# Designing a minibinder for a bacterial isomerase

The target is 5-carboxymethyl-2-hydroxymuconate Delta-isomerase from Burkholderiaceae. Its binding site spans two helices and their adjoining loops, and the binder is an 81-residue helical miniprotein.

Target sequence: MPHLVIAYAQAIESEVNIAHLVDAVHQGAVDSGLFPDGYDIKTRALAYQHVRMGDTQDTFIHVTVRLLSGRNDEQKSKLTLGIVQHIRALAPRVSCVTAEAVDMNRAAYSKDVVHN

Starting binder: SELKEALDNLVIILNSADNKKYSKEQMLSEFDKFAEALKKNHPDKADEYIKKMREAVEEKMKKGSLFSGHFHLVIGLYKLA

This is the structural model for those sequences.
Amino acid sequence: MPHLVIAYAQAIESEVNIAHLVDAVHQGAVDSGLFPDGYDIKTRALAYQHVRMGDTQDTFIHVTVRLLSGRNDEQKSKLTLGIVQHIRALAPRVSCVTAEAVDMNRAAYSKDVVHN
Amino acid sequence: SELKEALDNLVIILNSADNKKYSKEQMLSEFDKFAEALKKNHPDKADEYIKKMREAVEEKMKKGSLFSGHFHLVIGLYKLA
Repeated sequence: MPHLVIAYAQAIESEVNIAHLVDAVHQGAVDSGLFPDGYDIKTRALAYQHVRMGDTQDTFIHVTVRLLSGRNDEQKSKLTLGIVQHIRALAPRVSCVTAEAVDMNRAAYSKDVVHN
Repeated sequence: SELKEALDNLVIILNSADNKKYSKEQMLSEFDKFAEALKKNHPDKADEYIKKMREAVEEKMKKGSLFSGHFHLVIGLYKLA
């Protein structure tokens, strides 16, 4: 049910394996303990071709975790810190690594899953 | 620090998407630098981490790309660095 949406500067592809990045962010969410067995964690990444980071040549990775409401600030902080730590473990030279947790309204979330 | 720099260099190699960018000799050289730095800075923990990291380097040399099974190892090492 959580959606992990990874935005990154395209330039990092020369030093970061993006398939590994997707796996790292996914594992960070698993390790948080907030999404027990039977939850479908959905992780994706998209490159941003045109990037400006203030007046620097900095790069970035930013993760937005969209999750159903009901968790407190401490749980969300543990989740986002764990994701940042997993990313840093494979991307030590990316300048800016950030993550945020954003609640989805339960009444406005719909799901239809088919396992073929 | 010397350990952090050695760890950074090794992690970049292990997570490279281009399997031909780094030779086996380069990977082993960076592993040796990491192992030396870890023994110097954390002699009481070094042997266990060196063994696990050697397994990761050998897997990279054999398979060429997959690192996903070693995140906890690397996170633990950055806590020491």

All structures and binding effects here are computed predictions that experiments would have to confirm. Each candidate is compared with its parent, the best design so far.

## The loops

The first candidate combines A17G, K60Y and F67Y. Binder Ala17 rests on target Asn17, the Phe67 backbone hydrogen-bonds to target His20, and Lys60 has no steady contact. With these substitutions, predicted affinity rises, and this becomes the parent. Gly17 and Tyr67 only graze the target and Tyr60 stays clear, so the contacts do not explain the gain.

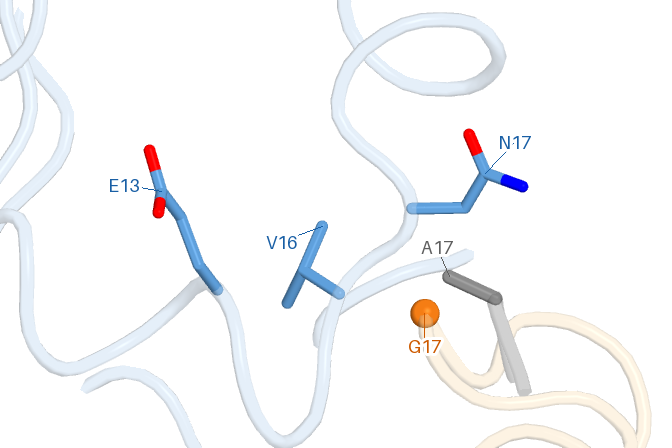
A17G near target Glu13, Val16 and Asn17, with the old side chain gray, the new one orange and target residues blue. In every panel, a dashed line is a polar contact in that particular model; the text follows the consensus of the predictions, so the two can differ.

## Helices 1 and 4

Next come I12V, H70F and F71Y. Binder Ile12 packs on target Pro92 and Arg93, His70 has no stable partner, and Phe71 lies against target Asp23, Ala24, Gln27 and His86. Binding drops, per the model. No reliable pose emerges, and no single substitution can be blamed.

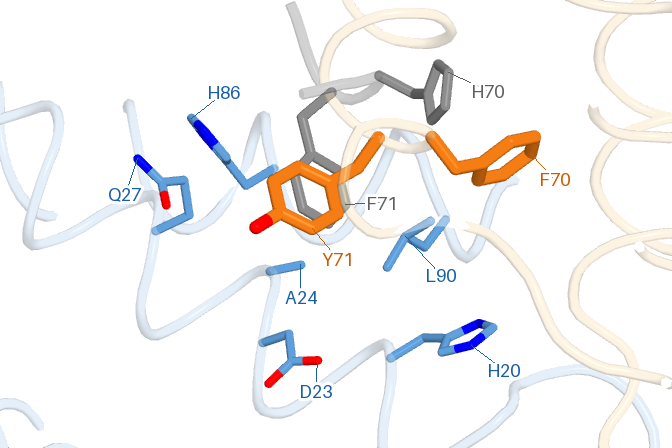
F71Y and H70F with target Asp23, Ala24, Gln27 and His86.

H70F alone changes that unpartnered histidine. This binder is predicted to underperform the parent. Its placement is uncertain, but evidently a position without steady contacts can still matter.

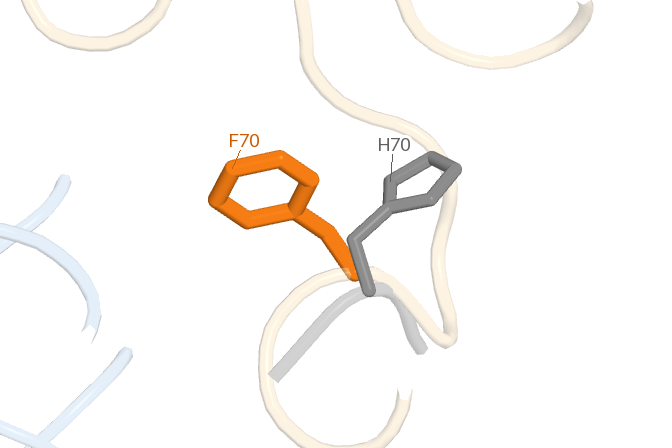
H70F, with no target residue close enough to draw.

F71W enlarges the ring lying against target Ala24 and His86. Should the binder carry it, affinity is expected to fall. The pose is unresolved, though the bulkier indole may fit poorly between the target's helices.

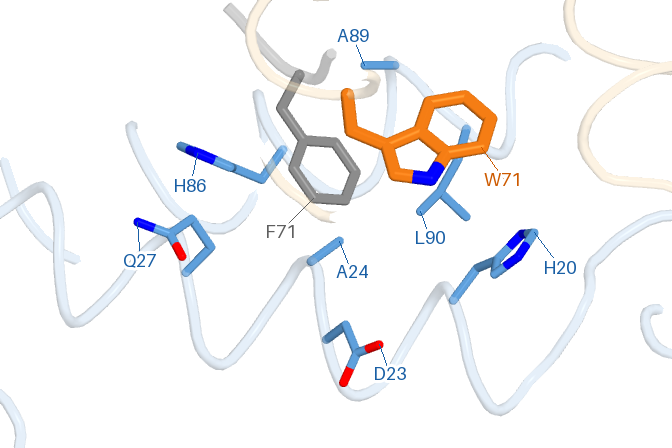
F71W with target Ala24, Gln27, His86 and Leu90.

N9D joins H70F, replacing an asparagine that hydrogen-bonds to target Arg93. Modelled binding drops. Aspartate could in principle pair with arginine, but no dependable pose appears, and H70F already loses alone.

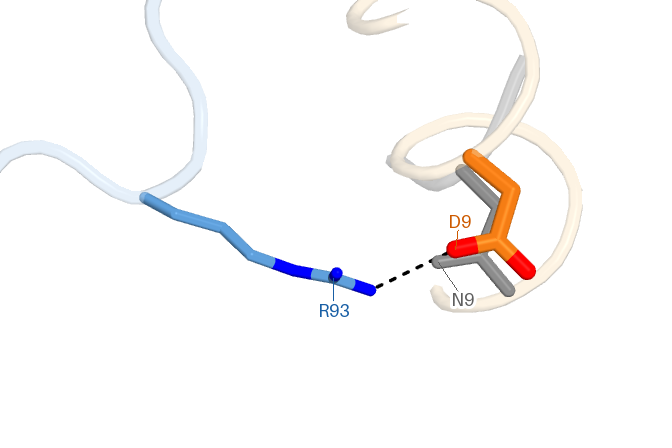
N9D beside target Arg93.

Combining N9D, H70F and F71Y alters the Arg93 partner, the free histidine and the ring on target Ala24. This binder is predicted to fall far short of the parent, again without a trustworthy pose. The steeper loss than with N9D and H70F suggests that the added hydroxyl is unwelcome.

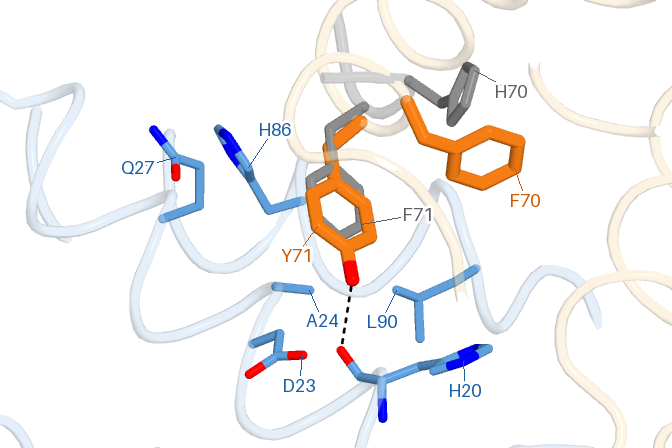
F71Y and H70F with target His20, Ala24, His86 and Leu90.

## Around target His20 and Ala89

E5R, Y67I and Y78Q come together. Binder Glu5 forms a salt bridge with target Arg93, Tyr67 brushes target His20, and Tyr78 packs on target Ala89. With all three, affinity is expected to hold steady, so the parent stays. The salt bridge disappears, while Ile67 packs on His20 and Gln78 hydrogen-bonds to the backbone of target Arg88. Gains and losses may cancel.

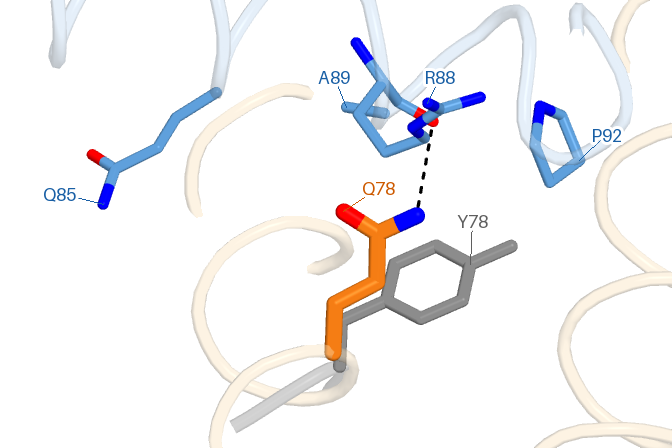
Y78Q with target Gln85, Arg88, Ala89 and Pro92.

L66Y changes a residue whose backbone hydrogen-bonds to target His20. Modelled binding is about unchanged, and the parent is kept. Tyr66 retains the bond, which needs no particular side chain, and its added packing on His20 apparently earns little.

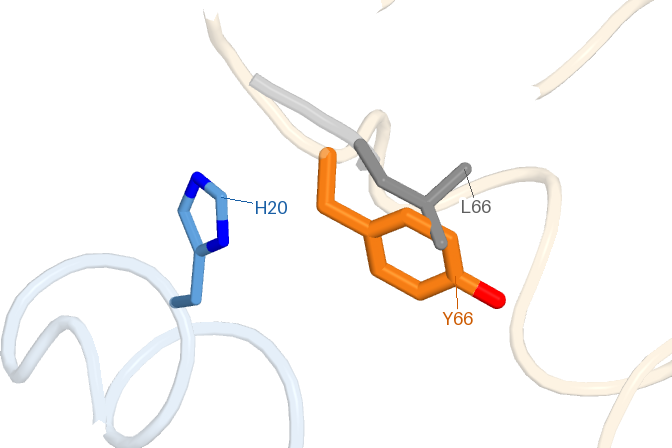
L66Y beside target His20.

H70F and F71Y now appear as a pair, changing the free histidine and the ring on target Ala24 and His86. The binder is predicted to underperform the parent by a wide margin. No pose is reliable, but H70F alone costs less, which again implicates tyrosine at binder position 71.

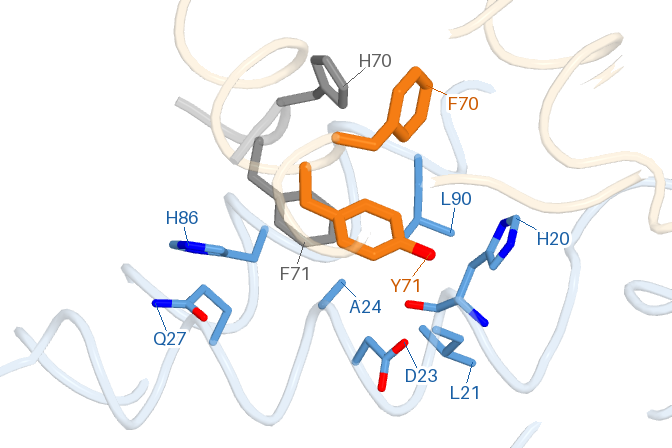
F71Y and H70F with target Leu21, Asp23, Ala24 and His86.

Another pairing is H70F with Y78Q, replacing the same histidine and the tyrosine on target Ala89. Should the binder carry both, its predicted affinity rises, and this is the new parent. Phe70 and Phe71 now pack on target Leu90, and Gln78 hydrogen-bonds to the target's Arg88 backbone. Since H70F loses alone, Y78Q makes the difference in this setting. Perhaps the slimmer, polar side chain lets helix 4 settle differently.

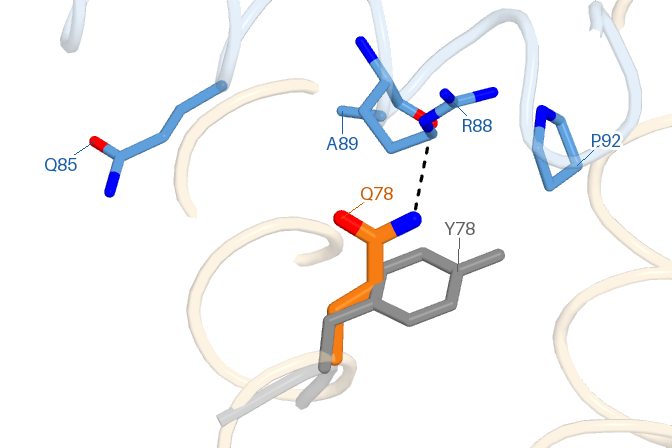
Y78Q with target Gln85, Arg88 and Ala89.

## Around target Leu90 and Arg93

I12L and F70D alter the binder's contacts with target Pro92 and Arg93, and with Leu90, respectively. Binding holds steady, per the model, and neither is kept. Leu12 packs much as isoleucine does, while Asp70 has no steady partner. A new salt bridge from binder Asp8 to Arg93 may offset the lost Leu90 packing.

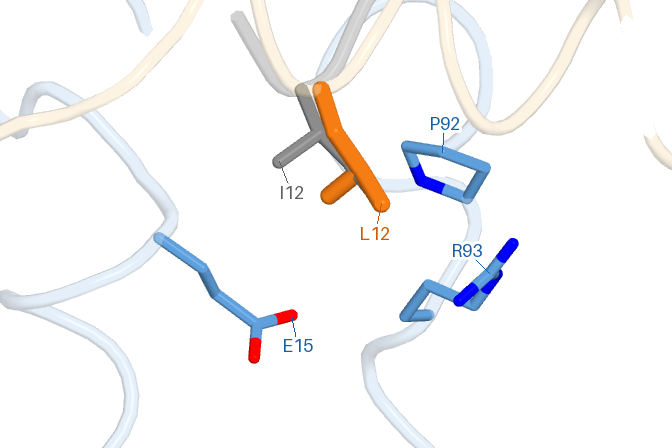
I12L with target Glu15, Pro92 and Arg93.

E5K, N9S and Q78A change polar residues: binder Glu5 grazes target Arg93, Asn9 hydrogen-bonds to it, and Gln78 bonds to the target's Arg88 backbone. This binder is predicted to trail the parent badly. Its pose is uncertain, but alanine cannot make glutamine's bond, and lysine may repel Arg93.

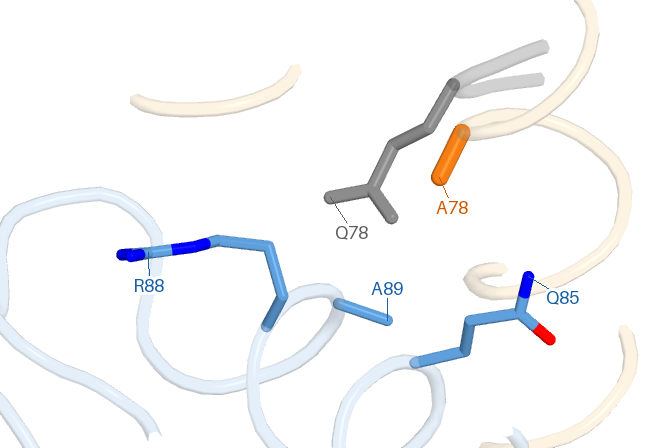
Q78A with target Gln85, Arg88 and Ala89.

L14F, N15L and F71M follow. Binder Leu14 skims target His20, Asn15 hydrogen-bonds to target Asn17 and His20, and Phe71 spans both target helices. With these changes, affinity is expected to fall. Phe14 has no steady contact, Leu15 loses the hydrogen bonds, and Met71 reaches only target His86, Ala89 and Leu90. Either the polar loss or the narrower packing could be responsible.

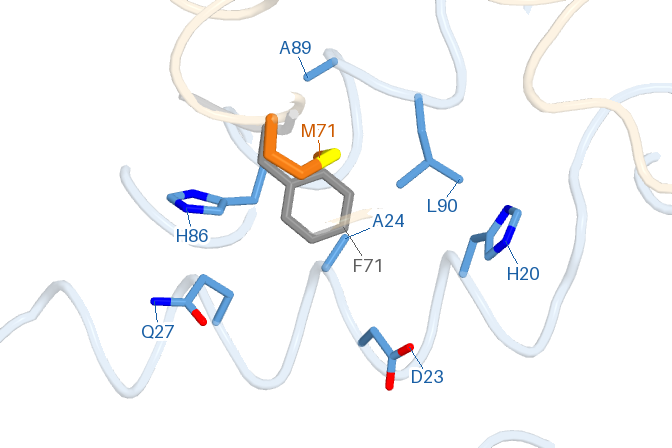
F71M with target Ala24, His86, Ala89 and Leu90.

F71W returns on the current parent, where Phe71 touches target Asp23, Ala24, Gln27, His86 and Leu90. Modelled binding drops sharply. Trp71 packs only on target Ala89 and Leu90, and binder Ile12 leaves target Pro92. The larger ring seems unable to occupy phenylalanine's place, disturbing the wider interface.

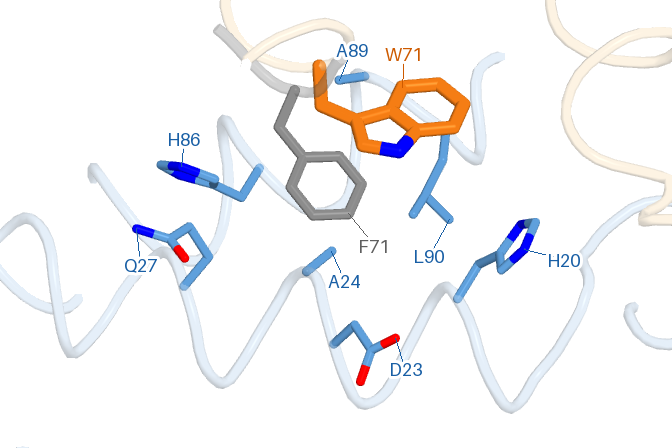
F71W with target Asp23, Ala24, Ala89 and Leu90.

N15Q lengthens a residue that hydrogen-bonds to target Asn17 and His20 and packs on target Leu90. The binder is predicted to outbind the parent by a large margin and takes its place. Gln15 hydrogen-bonds to the backbone of target Glu15 and Asn17, packs on Val16 and Leu90, and bonds to His20 through its own backbone. Binder Ser16 also gains a backbone bond to Asn17. The extra methylene probably brings the amide within reach of the target's exposed main chain.

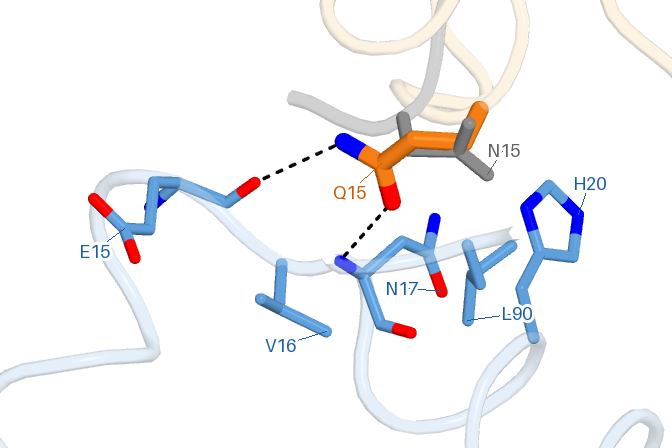
N15Q with target Glu15, Val16, Asn17, His20 and Leu90.

Next are E5S, F70Y and I75A. Binder Glu5 pairs with target Arg93, Phe70 rests on target Leu90, and Ile75 packs on target Gln85 and His86. Should the binder carry all three, predicted affinity falls steeply. Tyr70 gains a hydrogen bond to the target's Ala89 backbone, but Ser5 gives up the salt bridge and Ala75 loses contact. The shortened side chains plausibly cost more than that bond returns.

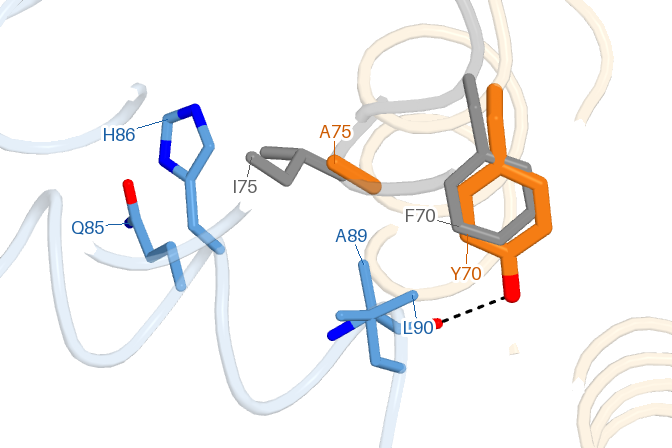
F70Y and I75A with target Gln85, His86, Ala89 and Leu90.

D8Y replaces an aspartate lying on target Pro92. Binding drops, per the model. Tyr8 still packs there, while binder Phe71 loses target Gln27. Removing a negative charge near target Arg93 may hurt, though the contacts do not settle the cause.

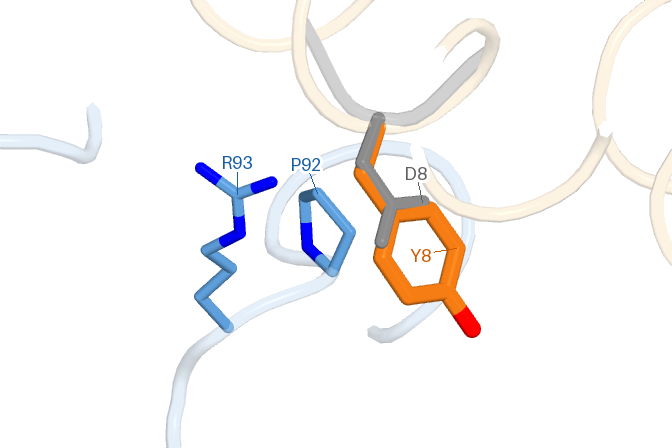
D8Y with target Pro92 and Arg93.

K21R, F71Y and I75L are combined. Binder Lys21 grazes target Ser14, Phe71 sits between the target's helices, and Ile75 lies on target Gln85 and His86. This binder is predicted to underperform the parent greatly. Arg21 bonds to the Ser14 backbone, and Tyr71 and Leu75 widen their packing. However, binder Gln15 loses target Glu15 and Val16, and Ile12 leaves target Pro92, suggesting that helix 1 is displaced.

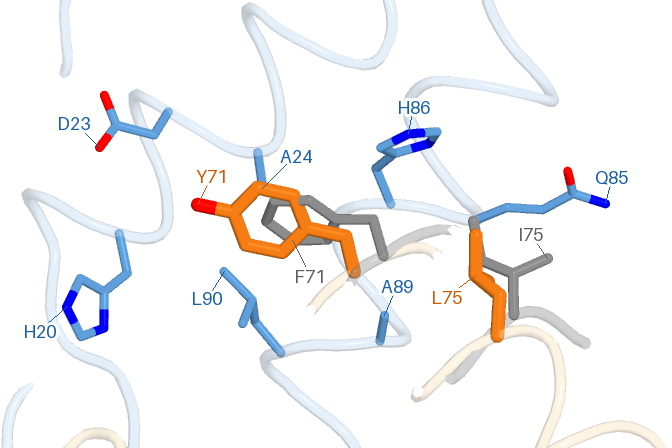
F71Y and I75L with target Asp23, Ala24, Gln85, His86 and Leu90.

## The whole interface

The best design is the N15Q candidate, which also carries A17G, K60Y, F67Y, H70F and Y78Q. It is predicted to bind far better than the starting binder, with a confidently modelled interface.

Final binder: SELKEALDNLVIILQSGDNKKYSKEQMLSEFDKFAEALKKNHPDKADEYIKKMREAVEEYMKKGSLYSGFFHLVIGLQKLA

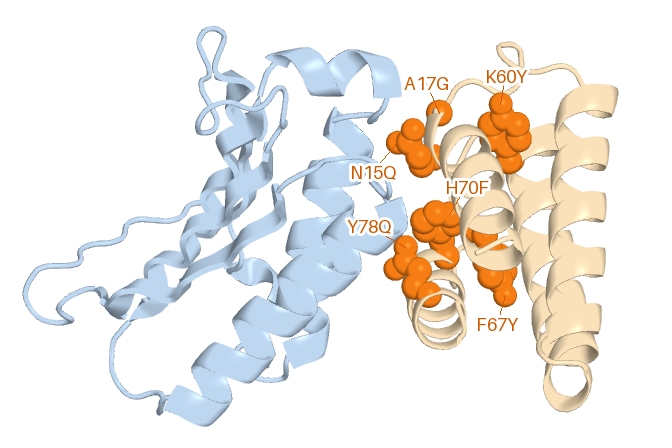
The final complex, with the target pale blue, the binder pale orange and side chains that differ from the start as orange spheres.

The predictions favor a hydrophobic center bordered by hydrogen bonds. Binder position 71 prefers phenylalanine, fitted against target Ala24, Gln27, His86 and Leu90. Beside it, Val74 and Ile75 cover target Ala89, Gln85 and His86, while Val11 and Ile12 meet target Pro92. Glutamine at binder position 15, the clearest single gain, engages the target's backbone at Glu15 and Asn17. Glutamine at 78 engages the Arg88 backbone and is favored together with Phe70, although that ring appears replaceable.

Around the rim, the favored design keeps acidic or amide side chains at binder positions 5, 8 and 9 near target Arg93, and His72 bonded to target Asp31. The predictions argue against tryptophan or tyrosine at 71, tyrosine at 8, and combinations that trim 75 or 78 to alanine. Added contacts seem to offer little when they unseat those already in place.